# A nanobody against a phage tail assembly chaperone-like protein

Our target was a phage tail assembly chaperone-like domain-containing protein from Gammaproteobacteria, or possibly one domain of it. The site in question combined helical surface with neighbouring loops, and mixed hydrophobic side chains with polar and charged ones.

Here is the target: MGKNLLVTPEGLIDHDWYEIKIRRNELLKETDWTQVEDVPLSAEQRAEYSEYRKALRDLPQTFDDPIDIVWPTTPTN

And here is the starting nanobody: QLQLVESGGGLVQAGGSMRLSCAASRNISGWAVGWHRQAPGKQRELVAKIYYGFTEYADSVKGRFTISRDNTKNTVYLQMNSLKVEDTAVYYCAAHDISYKSRYWGQGTQVTVSS

This is the structural model for those sequences.
């Protein structure tokens, strides 16, 4: 409906998408430990985290309207 | 180009179960896929969405309907349990292209729930 726009050096951006990308990036950062070579995860656990992170990275390209977003949930463990 | 084909609809008694299928003509892994329905005289409404393995449902179907996907068959399913007369509608599958933000629709499949 109405959008909250932000003025940046690159121009106007949608405030809701700005906040979503910040949250998405925080969730990616919180799972960076799963990508470290010597972390003892099973192949199955690695695949679960890899899928979770891929879904997070794809969010802004997959959903038009923030209200439609299906947020990935962190794998159990 | 993407084609979506719904199947599995038909006539069912109230309280019964039915499973709908949405077969895609190409790989839709990573796409957001949803089931929508349109009852006579009503607007089309979202029923369920799946994105990867993550799901959301309309309040009216929570606990009764389950959306799932089989990426090896490029197919998304809607399992409908405890069906009510109010679930009578044409059910449509829709998929979102992650690269172009385009939405693709199937032709729909009729579900009729009789009392």
């Amino acid at each position: 409906m109405g959008k909250n726009l932000l003025v940046t050096p690159e121009g106007l951006i949608d405030h809701d998408w700005y906040e979503i990308k910040i949250r998405r990036n925080e969730l990616l950062k919180e799972t960076d430990w799963t990508q470290v070579e010597d972390v003892p995860l099973s192949a199955e656990q690695r695949a679960e985290y890899s899928e979770y992170r891929k879904a997070l990275r794809d969010l802004p390209q997959t959903f038009d309207d923030p209200i439609d977003i299906v947020w990935p949930t962190t794998p159990t463990n | 180009q993407l084609q979506l084909v719904e199947s599995g609809g038909g006539l069912v008694q109230a309280g019964g179960s039915m499973r709908l299928s949405c077969a895609a003509s190409r790989n839709i892994s990573g796409w957001a896929v949803g089931w929508h329905r349109q009852a006579p005289g009503k607007q089309r409404e979202l029923v369920a969405k799946i994105y990867y393995g993550f799901t959301e449902y309309a309040d009216s179907v929570k606990g009764r309907f389950t959306i799932s996907r089989d990426n090896t068959k490029n197919t998304v399913y809607l399992q409908m349990n405890s069906l009510k007369v109010e679930d009578t509608a044409v059910y449509y599958c829709a998929a979102h292209d992650i690269s172009y933000k385009s939405r693709y629709w199937g032709q729909g499949t009729q579900v009729t729930v009789s009392s």

The site lay between target Glu51 and Thr73. I'll number sequentially along each chain, without an antibody scheme. Every structure and binding outcome here was computed, and none was measured.

## The binding loops

The starting design had no reliable predicted placement on the target, and it stood as the best design so far.

The first mutant swapped binder Tyr51 to Phe in CDR2 and Lys101 to Arg in CDR3, and its complex was predicted to be looser than the starting one. The swaps removed a hydroxyl and reshaped a positive charge, but neither design docked convincingly, so contacts couldn't tell us why.

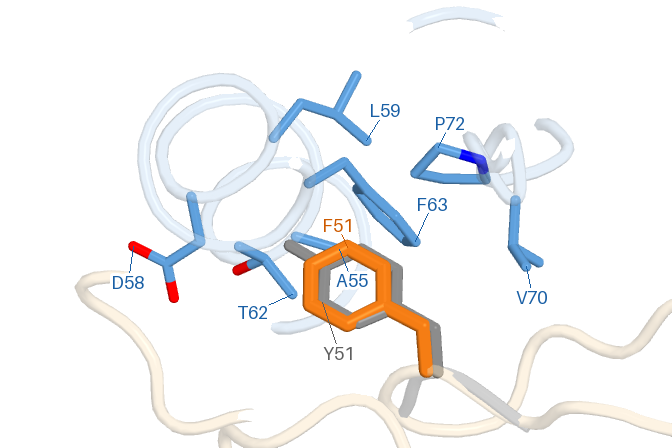
Binder Tyr51 to Phe, with the old side chain gray, the new one orange, and target residues including Ala55, Leu59 and Phe63 blue. In every panel, a dashed line is a polar contact in that particular model; the text counts only contacts that most of the models share.

According to the prediction, swapping Ala32 to Leu, Tyr51 to Phe and Tyr52 to Lys made the starting binder worse at holding the target. CDR1 gained bulk and CDR2 traded a ring for a charge, with the placement still unresolved.

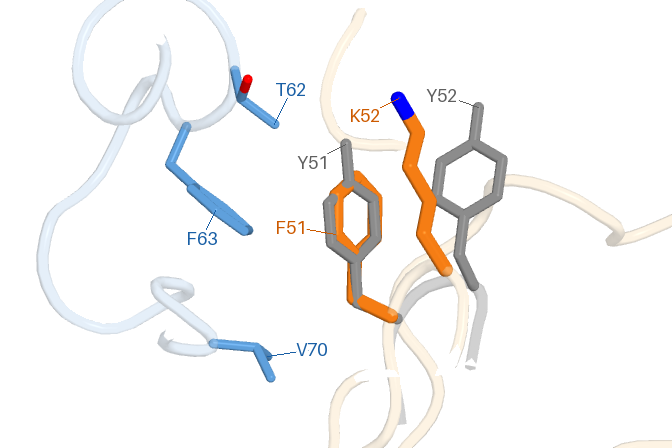
Binder Tyr51 to Phe and Tyr52 to Lys, overlaid near target Thr62, Phe63 and Val70.

The predicted affinity conferred by binder Tyr51 to Arg and Ser102 to Glu trailed that of the start. These put a positive charge in CDR2 and a negative one in CDR3, and left no dependable contacts to interpret.

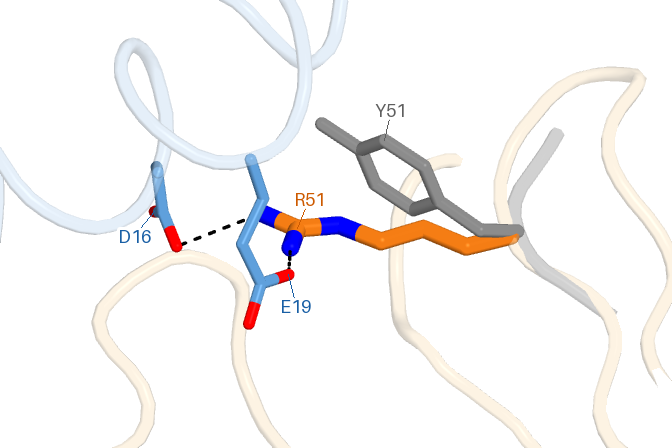
Binder Tyr51 to Arg, overlaid near target Asp16 and Glu19.

With Lys49 to Arg and Phe54 to Met engineered into the starting binder, the target was expected to find it a looser partner. CDR2 kept its charge and exchanged a rigid ring for a flexible chain, but no clear binding mode emerged.

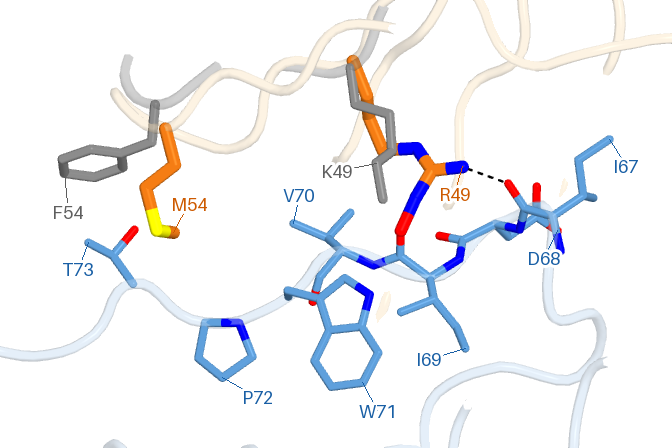
Binder Phe54 to Met and Lys49 to Arg, overlaid along target Ile67 through Thr73.

So here was the deal with binder Lys49 to Arg plus Lys101 to His: it was predicted to bind worse than the start. Histidine made that CDR3 side chain shorter and mostly neutral, and again the docking was too uncertain to explain the result.

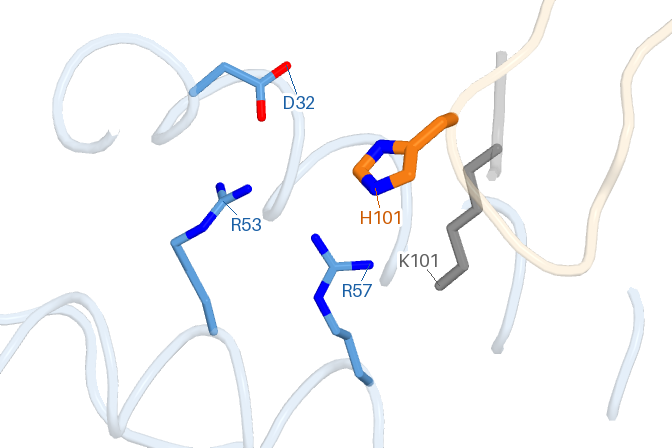
Binder Lys101 to His, overlaid near target Asp32, Arg53 and Arg57.

Introducing Gly30 to Phe and Tyr51 to Lys into the binder decreased its predicted affinity. Adding a ring to CDR1 while taking one from CDR2 settled no pose, and the start remained the best design so far.

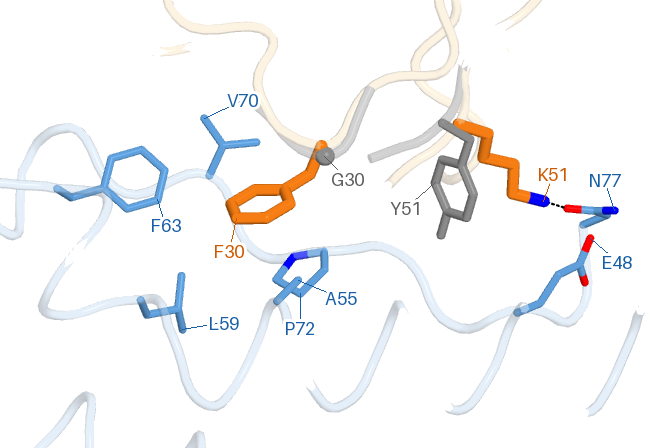
Binder Tyr51 to Lys and Gly30 to Phe, overlaid with target residues including Glu48, Leu59 and Phe63.

## The patch around target Pro72 and the edge at Asp64

The complex formed with the binder bearing Gly53 to Lys, Phe54 to Trp and His96 to Lys was predicted to be far tighter than with the start. Now we had a pose to read. In CDR2, binder Trp54 lay against target Tyr52, Ala55, Pro72 and Thr73, and hydrogen-bonded to Thr73. In CDR3, binder Lys96 bonded to the backbone of target Gln61 and formed a salt bridge with target Asp64. Binder Lys53 made no lasting contact.

Tryptophan offers a broad face plus a hydrogen-bond donor, and lysine carries its charge on a long chain, so both plausibly suited their surroundings. I can't divide the credit, since the swaps came together. All three were carried forward into the new best design so far.

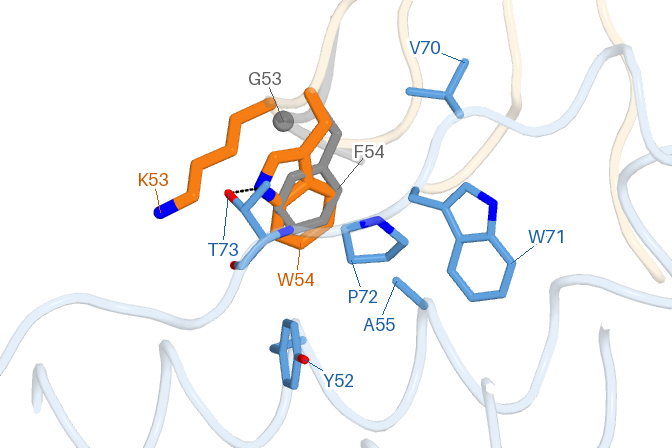
Binder Phe54 to Trp and Gly53 to Lys, with target residues including Tyr52, Pro72 and Thr73.

According to the prediction, Tyr51 to Phe with Lys101 to Arg made this new binder worse at holding the target. Binder Tyr51 had nestled among target Ala55, Leu59, Thr62, Phe63 and Val70, hydrogen-bonding to the Ala55 backbone. Phenylalanine kept the packing but lost the bond, and binder Arg103 lost its salt bridge to target Asp68. New links from binder Arg101 to target Asp64, and from binder Tyr52 to target Asp58, apparently didn't compensate.

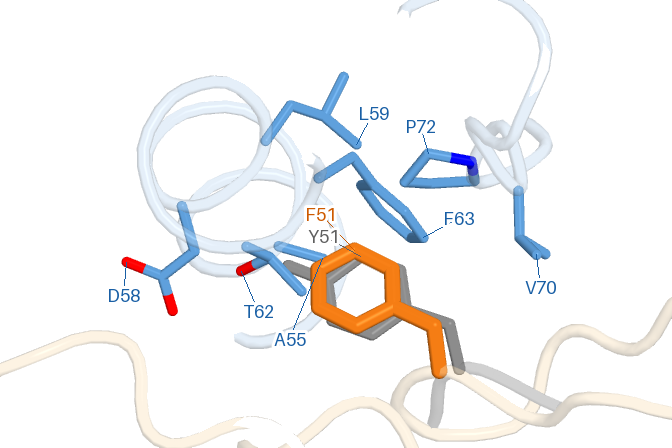
Binder Tyr51 to Phe, among target residues including Ala55, Leu59 and Val70.

The computed affinity conferred by binder Trp54 to Ser, Glu56 to Trp and Asp97 to His fell far below that of the best design so far. Serine hydrogen-bonded to target Trp71 and Thr73 but gave up the ring's packing, suggesting that polar bonds were a poor substitute there. Binder Trp56 only grazed target Val70, where glutamate had packed, and binder His97 lost a faint contact with target Gln61. The bridge from binder Arg103 to target Asp68 went too.

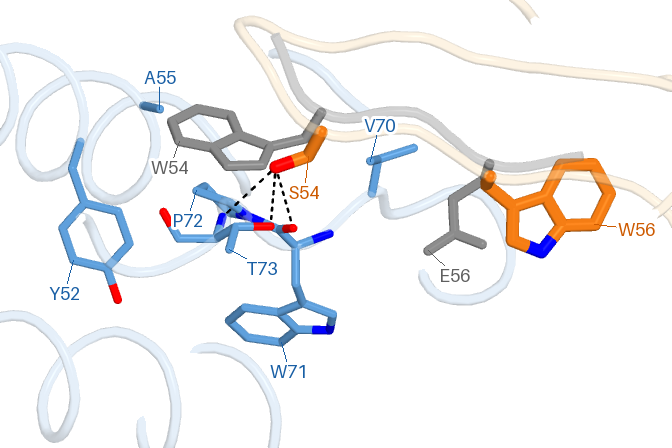
Binder Trp54 to Ser and Glu56 to Trp, with target residues including Val70, Trp71 and Thr73.

## CDR2 and CDR3 along the target helix

With Tyr51 to Leu, Tyr52 to His and Trp54 to Val built into the binder, the target was expected to find it a far looser partner than the best design so far. Binder Tyr52 had rested on target Glu51 and Ala55, so all three original rings had gathered around that alanine. With smaller side chains there was no reliable pose, perhaps because too much packing surface had gone.

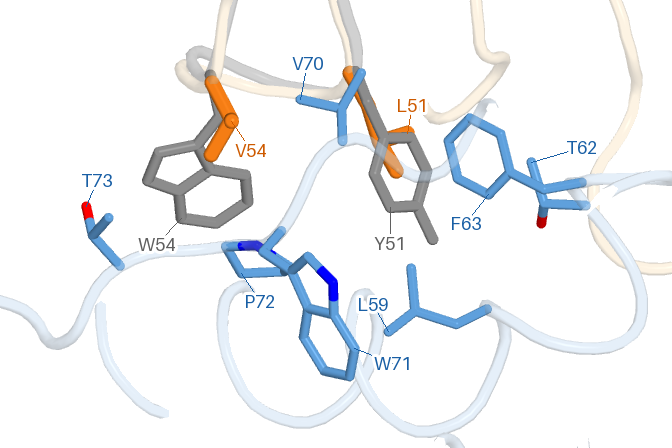
Binder Trp54 to Val and Tyr51 to Leu, overlaid near target Leu59, Phe63 and Pro72.

Here was the deal with binder Tyr51 to Phe, Trp54 to Tyr and Lys96 to Arg: predicted binding was far worse than for the best design so far. Each swap looked conservative, yet the original residues had hydrogen-bonded to target Ala55, Thr73 and Gln61, respectively. The mutant no longer docked convincingly, which suggested that exact shape and donor position mattered beyond chemical class.

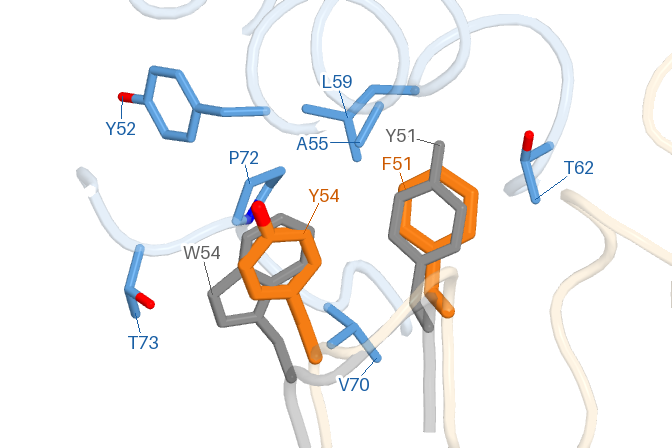
Binder Tyr51 to Phe and Trp54 to Tyr, with target residues including Ala55, Pro72 and Thr73.

Introducing Trp54 to Phe and Ile98 to His into the best design so far decreased its modelled affinity. Binder Phe54 kept tryptophan's packing partners but lacked the donor for target Thr73. Binder Ile98 had leaned on target Asp58 and Gln61, whereas histidine met Gln61 and Thr62. Either change could have outweighed the contacts gained, from binder Tyr52 to target Asp58 and from binder Lys96 to target Phe63.

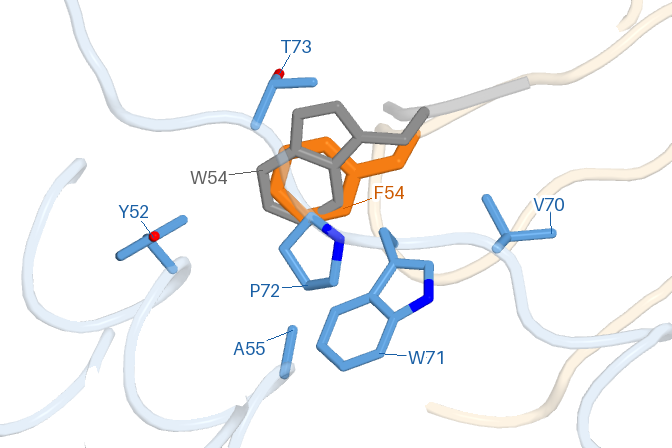
Binder Trp54 to Phe, beside target residues including Tyr52, Pro72 and Thr73.

The complex with the binder bearing Tyr52 to Phe and Lys101 to Pro was predicted to be far looser than with the best design so far. The tyrosine had covered target Glu51 and Ala55, while the lysine had only brushed target Asp64. Afterwards, no pose could be trusted. Proline might have distorted CDR3, though the missing hydroxyl could also have mattered.

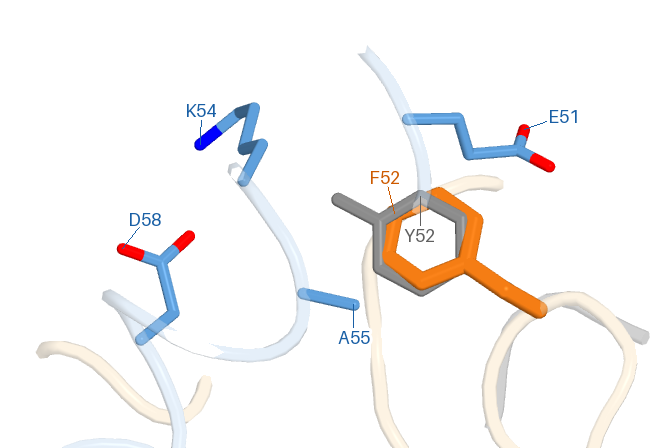
Binder Tyr52 to Phe, overlaid near target Glu51, Lys54, Ala55 and Asp58.

According to the prediction, Tyr51 to Phe with Ile98 to Leu made the binder far worse at holding the target than the best design so far. Both positions kept their packing, but the hydrogen bond to target Ala55 vanished, as did the bridge from binder Arg103 to target Asp68. Meanwhile, binder Lys49 gained a bridge to that aspartate, and binder Tyr52 bonded to target Lys54 and Asp58. The contacts didn't explain so large a drop.

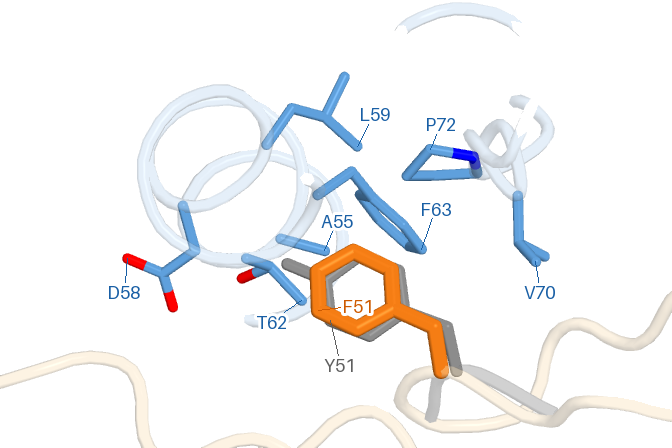
Binder Tyr51 to Phe, with target residues including Ala55, Asp58 and Thr62.

## Around target Phe63, Asp68 and Val70

The predicted affinity conferred by binder Lys49 to Arg and Thr55 to Met exceeded that of the best design so far. Lysine had packed against target Asp68 and Val70 and bonded to the Asp68 backbone. Arginine kept all that and added a salt bridge to Asp68, in keeping with a guanidinium group's ability to engage several acceptors. Binder position 55 just skimmed target Val70 before and after, so arginine seemed the likelier contributor, although it wasn't tested alone. Both swaps were carried forward.

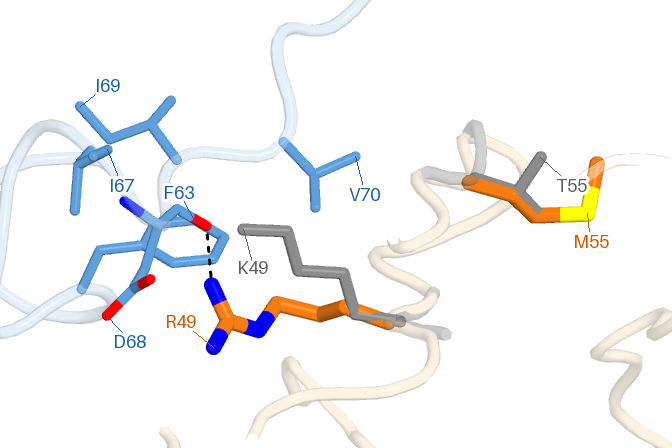
Binder Lys49 to Arg and Thr55 to Met, with target residues including Asp68 and Val70.

With Ala32 to Thr and Tyr52 to Phe engineered into this updated binder, the target was expected to find it a far looser partner. Binder Ala32 had sat against target Phe63, and binder Tyr52 against the helix, but the mutant had no dependable placement. A branched, polar threonine may have crowded the target's ring, or the tyrosine hydroxyl may have mattered more than its contacts showed.

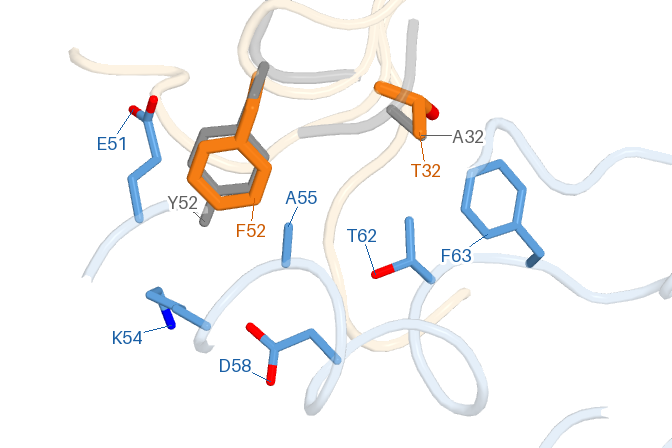
Binder Tyr52 to Phe and Ala32 to Thr, with target residues including Glu51, Ala55 and Phe63.

So here was the story with binder Arg49 to Tyr and Trp54 to Phe: it was predicted to bind far worse than the best design so far. The swaps removed the charge that had paired with target Asp68 and the donor that had reached target Thr73. Weakening both anchors together might explain why the pose became uncertain.

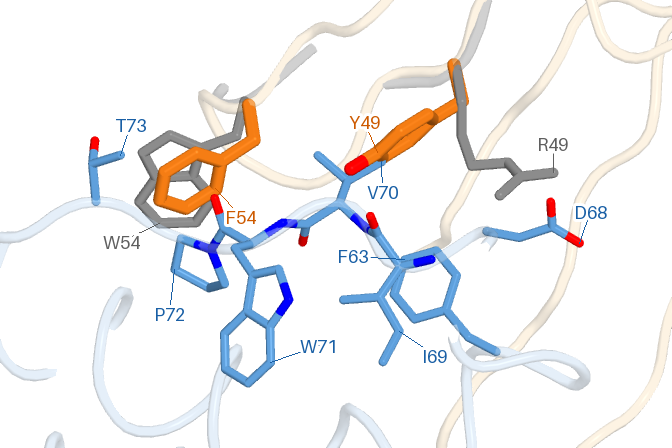
Binder Trp54 to Phe and Arg49 to Tyr, overlaid near target Asp68, Val70 and Thr73.

Introducing Tyr51 to Trp, Tyr52 to Met and Met55 to Ser into the best design so far sharply decreased its predicted affinity. The binder's tyrosines had fitted against the target helix, its methionine had hardly reached target Val70, and now no clear docking remained. Tryptophan may have been too bulky for the space at binder position 51, though the other swaps clouded that reading.

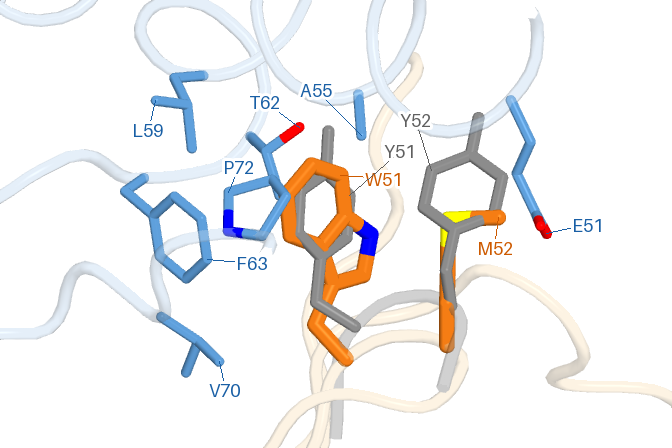
Binder Tyr51 to Trp and Tyr52 to Met, with target residues including Glu51, Ala55 and Leu59.

The complex with the binder bearing Arg49 to Lys, Tyr51 to Phe and Tyr52 to Lys was predicted to be looser than with the best design so far. The pose shifted. Binder Lys49 left target Asp68 for the backbones of Ile67 and Ile69, binder Phe51 lost target Ala55 and Leu59, and binder Lys52 found no stable partner. Binder Ala32 also left target Phe63, and binder Trp54 lost target Tyr52 and its bond to Thr73. Fresh contacts from binder Lys53 to target Glu51, and binder Glu56 to target Trp71, apparently fell short.

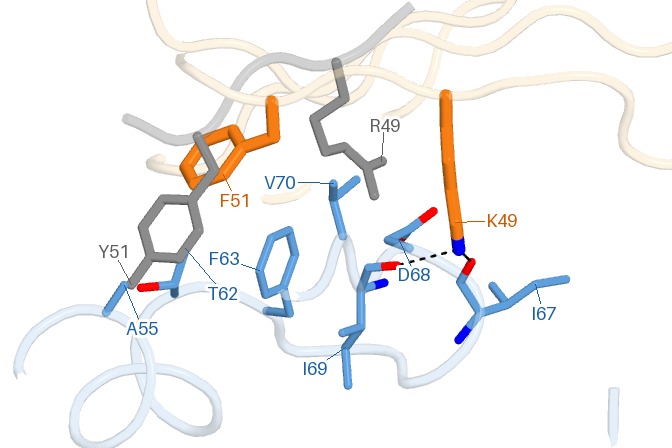
Binder Tyr51 to Phe and Arg49 to Lys, with target residues including Phe63, Ile67, Asp68 and Ile69.

## The whole interface

The overall best design carried Lys49 to Arg, Gly53 to Lys, Phe54 to Trp, Thr55 to Met and His96 to Lys. It was predicted to bind far better than the start, with moderate confidence in its interface.

Here is its sequence: QLQLVESGGGLVQAGGSMRLSCAASRNISGWAVGWHRQAPGKQRELVARIYYKWMEYADSVKGRFTISRDNTKNTVYLQMNSLKVEDTAVYYCAAKDISYKSRYWGQGTQVTVSS

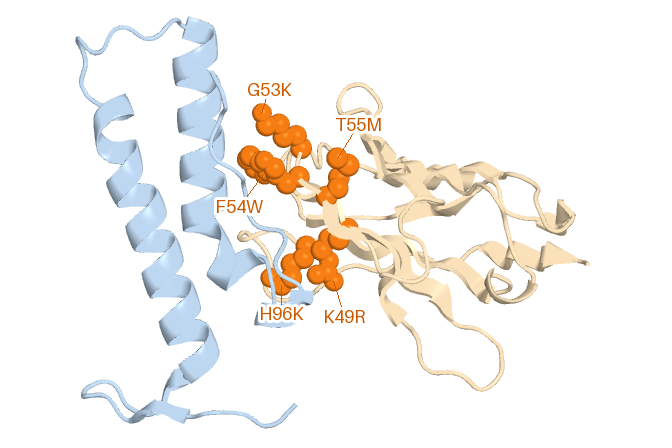
The whole final complex, with the target pale blue, the binder pale orange, and side chains that differ from the start as orange spheres.

So what did this target want? The predictions favored an aromatic CDR2. Binder Tyr51 supplied a ring for the patch around target Leu59 and Phe63, plus a hydroxyl for the Ala55 backbone. Binder Tyr52 covered the adjoining helix, and binder Trp54 combined broad packing around target Pro72 with a bond to Thr73.

Around that core, they favored long, positive side chains facing the target's aspartates. Binder Arg49 paired with target Asp68, and binder Lys96 held the target's Gln61 backbone. In the final model, that lysine packed against target Asp64 while binder Arg103 supplied the salt bridge to it. The binder's small Ala32 met target Phe63, its Glu56 met target Val70, and its Ile98 met target Asp58 and Gln61.

Every mutant combined swaps, so the warnings about single positions remained inferences. Still, the predictions went against replacing either CDR2 tyrosine, shrinking binder Trp54, enlarging binder Ala32 or removing the charge at binder position 49. They favored keeping the aromatic packing and its hydrogen bonds together, even over mutants that gained polar contacts at the edges.